Nanobody design against a DUF4166 domain-containing protein from Pseudomonadota

Target sequence: MTQSASLFQQAMGEEFGRLDAVLQRFHRLQGEHELEGRVQTGAPRTLLARLLGLALGTPRTAVEGEIHFELQASPDAETWTRIFPEQVMRSSMHLHQGGLVERLGPARLCFALRAVDGRLHMRLQRLYFLGIPCPGWLAPRIVAEETGVGQRLQFHIEAAVPLIGVVASYRGHLRLPEEKK

Starting nanobody, numbered sequentially along the chain: DVQLVESGGGSVQAGGSLRLSCAASGKNFTLEKAGWFRQAPGKEREGVAAGRADTGKTYYADSVKGRFTVSLDNAENTVYLQMNSLKPEDTALYYCAAVSPVYLPFGFHIYQRYWGQGTQVTVSS

Every structure and binding effect here is a computed prediction, not a measurement.

Trial 1. R52V, F106I and R113E together come out behind the starting design, our first baseline, in the prediction. Originally, Arg52 in CDR2 forms a salt bridge with target Glu70, while in CDR3 Phe106 rests against target Leu130 and Arg113 hydrogen-bonds to the backbone of target Phe84. The variant has no reliable pose. Losing two positive charges near acidic target residues may hurt, but the three effects can't be separated.

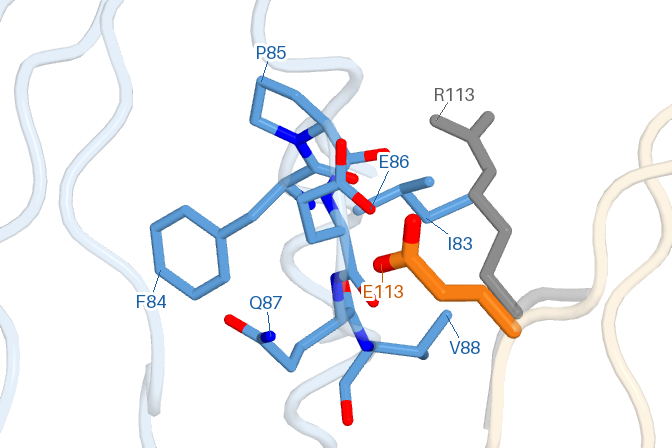
R113E overlaid on the earlier pose beside target residues Ile83 to Val88, with the old side chain gray, the new one orange and the target blue. In every panel, a dashed line is a polar contact in that particular model; a bond that most other predictions lack is treated as absent in the text.

Trial 2. With F106G alone, the modelled interaction gets weaker and the placement becomes uncertain. Glycine has no side chain to replace the ring lying against target Leu130, and its flexibility may also loosen CDR3. Phe106 stays.

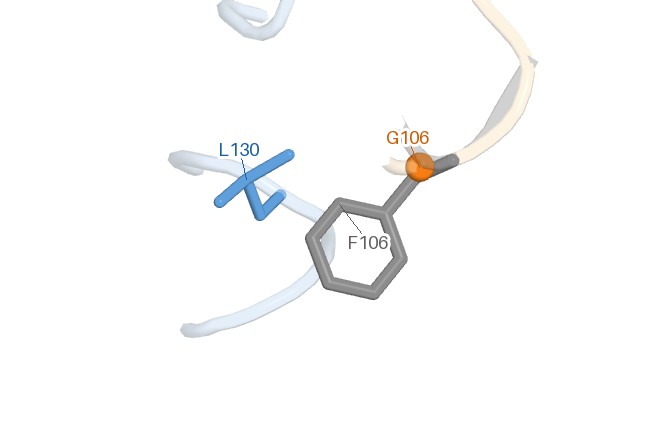
F106G near target Leu130.

Trial 3. E32K, Y59E and R113G make the nanobody less likely to bind, by the model, and leave no dependable pose. Binder Glu32 in CDR1 pairs with target Arg90, and Tyr59 in CDR2 hydrogen-bonds to and leans on target Glu34. Both replacements would put like charges together, while Gly113 removes the side chain near the target's Phe84 backbone. Any of these could contribute, and none is kept.

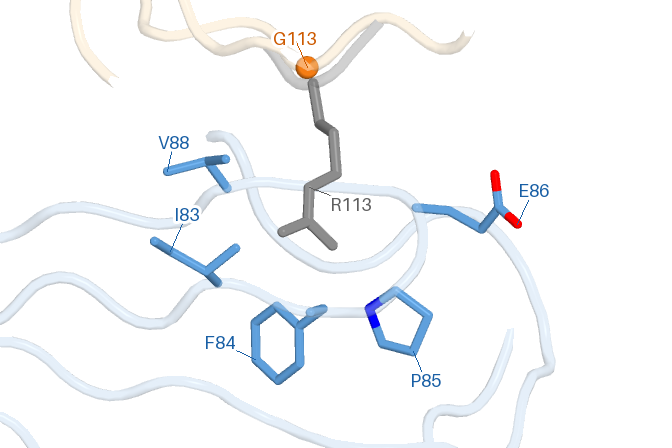
R113G overlaid on the earlier pose, near target Ile83, Phe84, Pro85, Glu86 and Val88.

Trial 4. Y59R comes out far ahead in the prediction and becomes the baseline. Where tyrosine meets target Glu34, arginine forms a salt bridge with target Glu36 and both hydrogen-bonds to and stacks against target His68. The backbone of framework Gly47 also gains a hydrogen bond to target Glu66. A long, positive side chain with several donors seems to suit this acidic stretch of sheet, even though binder Lys33 now sits near the like-charged target Arg90.

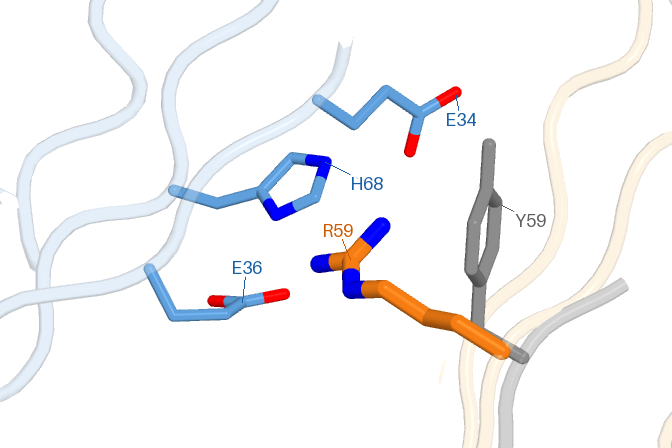
Y59R with target Glu34, Glu36 and His68.

Trial 5. Under R52I, the modelled interface deteriorates sharply, and the nanobody can't be placed with confidence. In the baseline, Arg52 bridges three target glutamates, Glu32, Glu34 and Glu70. Isoleucine offers this cluster neither charge nor hydrogen bonds, which probably explains the drop. Arg52 is retained.

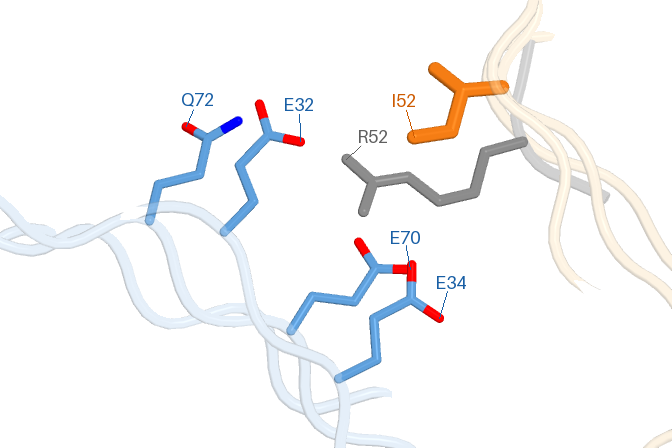
R52I among target Glu32, Glu34, Glu70 and Gln72.

Trial 6. Y111M, in CDR3, leaves the modelled interaction about level. Methionine lies against target Val88 and Arg90 as tyrosine does, but gives up the hydrogen bond to Arg90. Binder Lys33 picks up packing against target Glu70. Covering this patch appears to matter more than the hydrogen bond. The baseline keeps Tyr111.

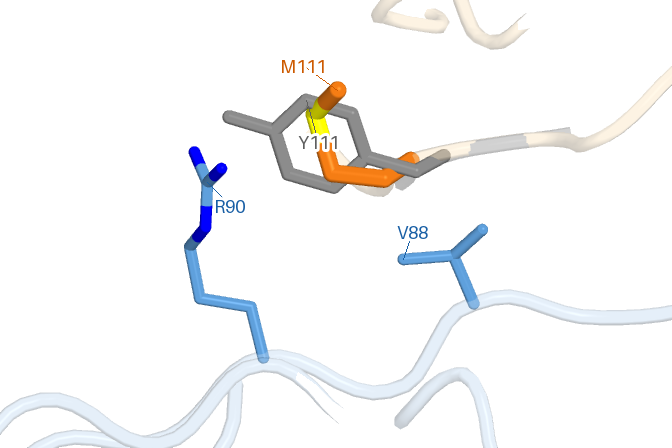
Y111M beside target Val88 and Arg90.

Trial 7. T30S in CDR1 and P101K in CDR3 come out ahead in the prediction, and both carry forward. Neither position touches the target consistently, before or after. Elsewhere, binder Arg59 settles against target Glu34 and Val99 against target Ile83. Binder Lys33 draws away from target Ile83 and Arg90, and Arg52 loses its packing on Glu70. The loops may be adjusting, but the contacts don't clearly explain the gain or say which change is responsible.

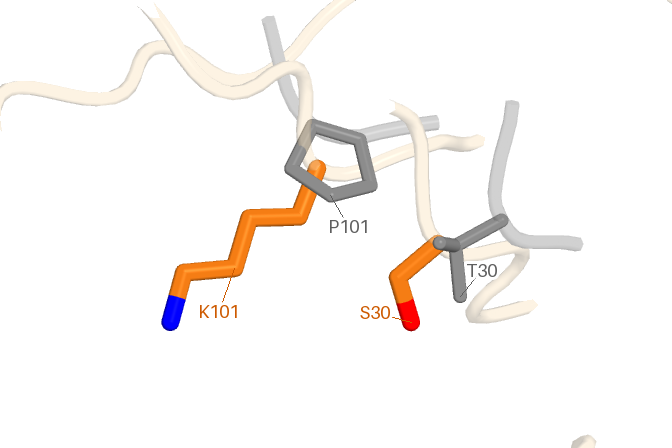
T30S and P101K, with no target residue close enough to be drawn.

Trial 8. With Y111I and Q112L, the modelled interaction gets weaker, so neither is adopted. Ile111 still covers target Val88 and Arg90, without the hydrogen bond. Leu112 can't reproduce the hydrogen bond from Gln112 to target Arg60, and only grazes Leu54, Arg60 and Val88. Binder Arg52 also loses its salt bridge to target Glu70. The polar losses may add up, though neither change is isolated.

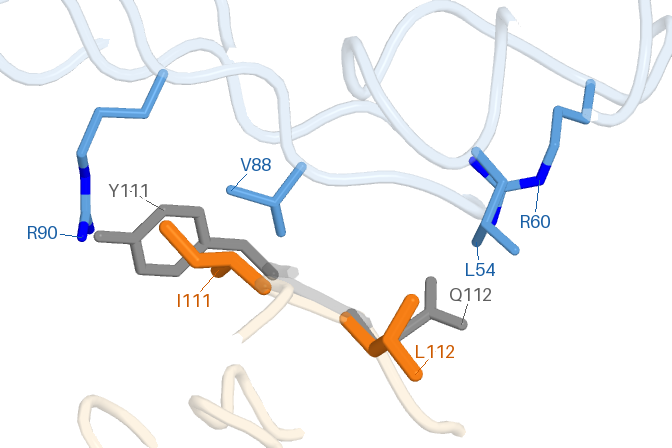
Y111I and Q112L near target Leu54, Arg60, Val88 and Arg90.

Trial 9. Y111M, now on the baseline with Ser30 and Lys101, makes no real difference to the prediction. Methionine again preserves the packing on target Val88 and Arg90. Binder Gln112 loses its hydrogen bond to target Arg60, and Lys101 comes near target Arg90, apparently at little net cost. The baseline is unchanged.

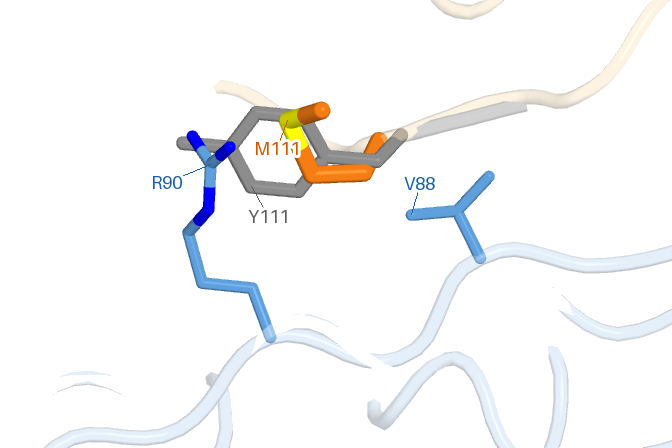
Y111M next to target Val88 and Arg90.

Trial 10. K33Q, in CDR1, comes out behind in the prediction and is set aside. The lysine's salt bridge with target Glu70 becomes a neutral hydrogen bond, and binder Glu32 loses its salt bridge to target Arg90. Binder Arg59 shifts from target Glu34 back to His68. In this setting, the two lost ion pairs seem to outweigh what is gained.

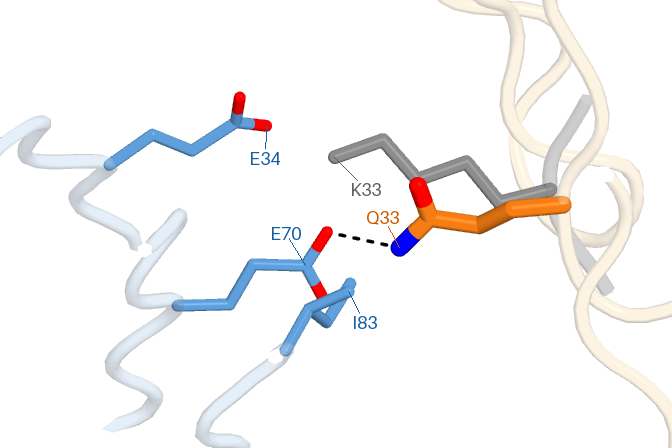
K33Q with target Glu34, Glu70 and Ile83.

Trial 11. V99Y, Y111R and R113Q, all in CDR3, leave the design much less likely to bind, by the model. In the baseline, Val99 nestles against target Ile83 and Val88, Tyr111 covers Val88 and Arg90, and Arg113 lies along Ile83 and Gln87. No trustworthy pose remains. Tyr99 may be too bulky, and Arg111 may repel target Arg90, but these are guesses about a combined result. All three are dropped.

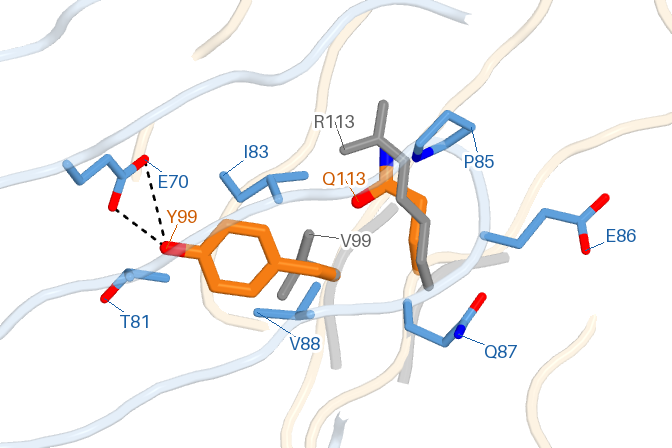
R113Q and V99Y near target Glu70, Thr81, Ile83 and Pro85 to Val88.

Trial 12. With K33Q, R52K and Y111M, the modelled interface improves, giving a new baseline. Gln33 hydrogen-bonds to target Glu70, and Lys52 bridges both Glu34 and Glu70, where the outgoing arginine reaches only Glu70. Met111 maintains the packing on target Val88 and Arg90. Binder Arg59 moves from target Glu34 to His68, and Lys101 approaches Arg90. Since K33Q alone falls behind and Y111M alone is level, Lys52 may compensate for the charge lost at 33. R52K is never tested alone, however, so the credit belongs to the combination.

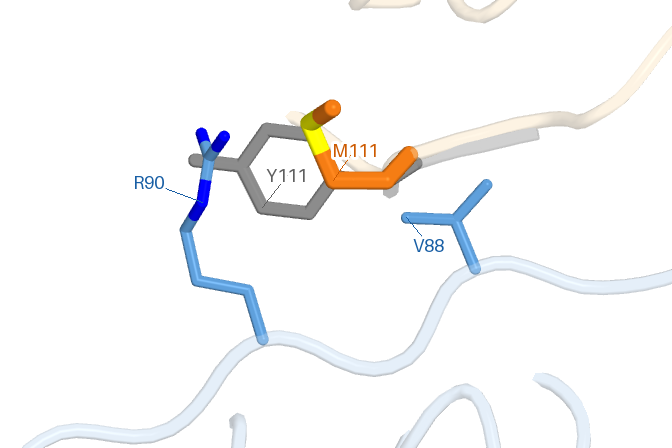
Y111M against target Val88 and Arg90.

Trial 13. R59K keeps the charge, and the modelled interaction gets much weaker. Lysine bridges target Glu34 and Glu36 but loses arginine's hydrogen bond and packing with His68. The Gly47 bond to target Glu66 and the Val99 contact with target Ile83 also disappear, although binder Phe108 gains contacts with target Gly105, Pro106 and Leu130. Charge alone seems insufficient: arginine's flat, multi-donor head may help set the whole pose. Arg59 stays.

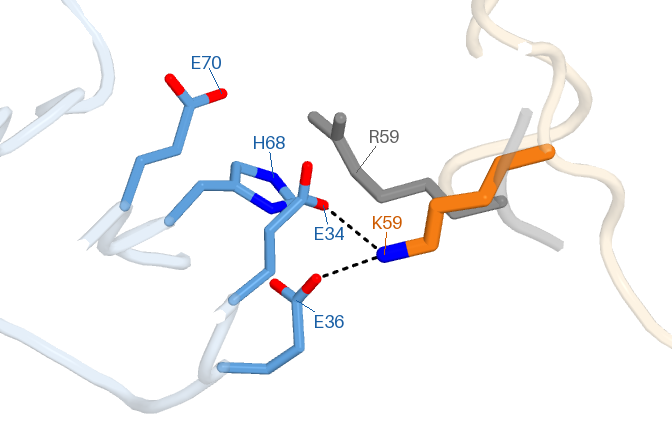
R59K with target Glu34, Glu36, His68 and Glu70.

Trial 14. E32Y and R59A come out far behind in the prediction and are discarded. Binder Tyr32 trades the salt bridge with target Arg90 for a hydrogen bond and packing with Glu70, while Gln33 loses its own bond to Glu70. Ala59 is too short to reach target Glu36 or His68. Framework Phe37 gains a contact with target Glu66, and Arg113 leaves target Val88. Losing Arg59 is a likely cause, but Tyr32 may contribute.

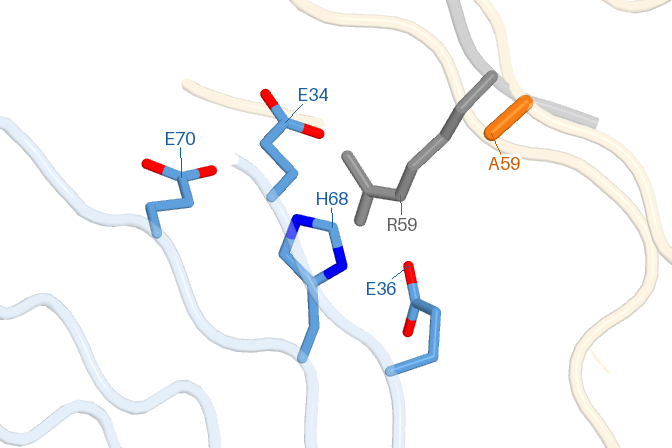
R59A facing target Glu34, Glu36, His68 and Glu70.

Trial 15. R59F and Q112S make binding far less likely, by the model, with no well-defined pose. Phenylalanine has a flat face but can supply neither the salt bridge to target Glu36 nor the hydrogen bond to His68. Gln112 only brushes target Leu54, Arg60 and Val88 in this baseline, so position 59 is the stronger suspect. Neither change is kept.

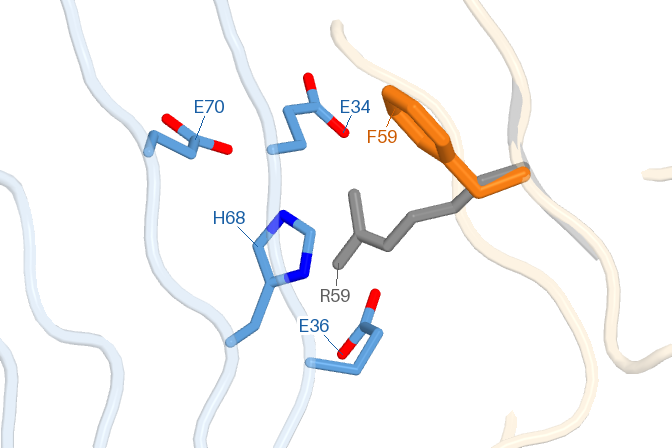
R59F overlaid on the earlier pose, near target Glu34, Glu36, His68 and Glu70.

Trial 16. With Q33K, R59Y and M111W, the modelled interface deteriorates, and the baseline holds. Lys33 bridges target Glu34 and Glu70, and Trp111 covers Val88 and Arg90 as methionine does. Tyr59 returns to target Glu34, giving up Glu36 and His68. That fits trial 4 in reverse and suggests the extra salt bridges at 33 can't make up for the missing arginine.

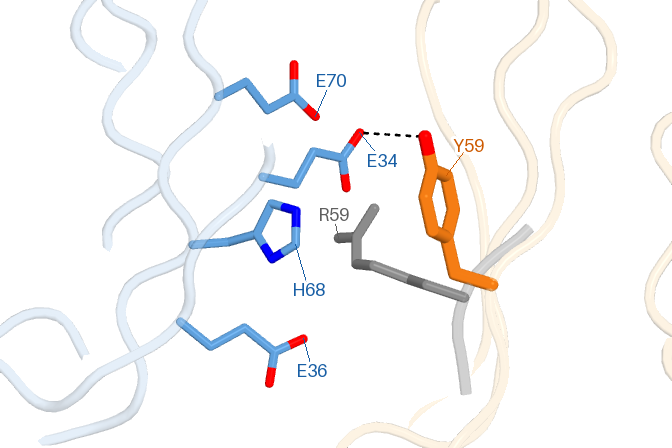
R59Y with target Glu34, Glu36, His68 and Glu70.

The best design overall is the one from trial 12, carrying T30S, K33Q, R52K, Y59R, P101K and Y111M. It comes out far ahead of the start in the prediction, with a confidently modelled interface.

Final nanobody: DVQLVESGGGSVQAGGSLRLSCAASGKNFSLEQAGWFRQAPGKEREGVAAGKADTGKTRYADSVKGRFTVSLDNAENTVYLQMNSLKPEDTALYYCAAVSKVYLPFGFHIMQRYWGQGTQVTVSS

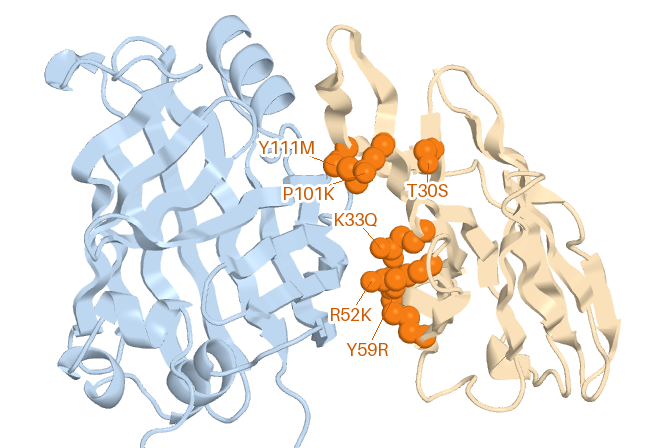
The final complex, with the target pale blue, the binder pale orange and the side chains that differ from the start as orange spheres.

The predictions favor positive and hydrogen-bonding side chains across the target's acidic sheet. The clearest preference is arginine at binder position 59, engaging target Glu36 and His68. Position 52 favors a positive charge facing Glu34 and Glu70. Position 33 supplies a donor to Glu70, with glutamine coming out ahead only alongside Lys52 and Met111. Binder Glu32 and framework Glu44 complement the target's Arg90 and Arg38.

Beside that region, the favored designs cover target Ile83, Val88 and the stalk of Arg90 with Val99 and either methionine or tyrosine at 111. Binder Arg113 and Trp115 hydrogen-bond to the target backbone at Phe84 and Pro85, and the Gly47 backbone bonds to Glu66. These three contacts are never tested in isolation.

By the model, the main things to avoid are replacing Arg59, even with lysine, and putting an uncharged hydrophobic residue at 52. Glycine at 106 is also disfavored in the starting design. Combinations that place like charges together or replace Arg113 fall behind too, though the individual causes remain uncertain.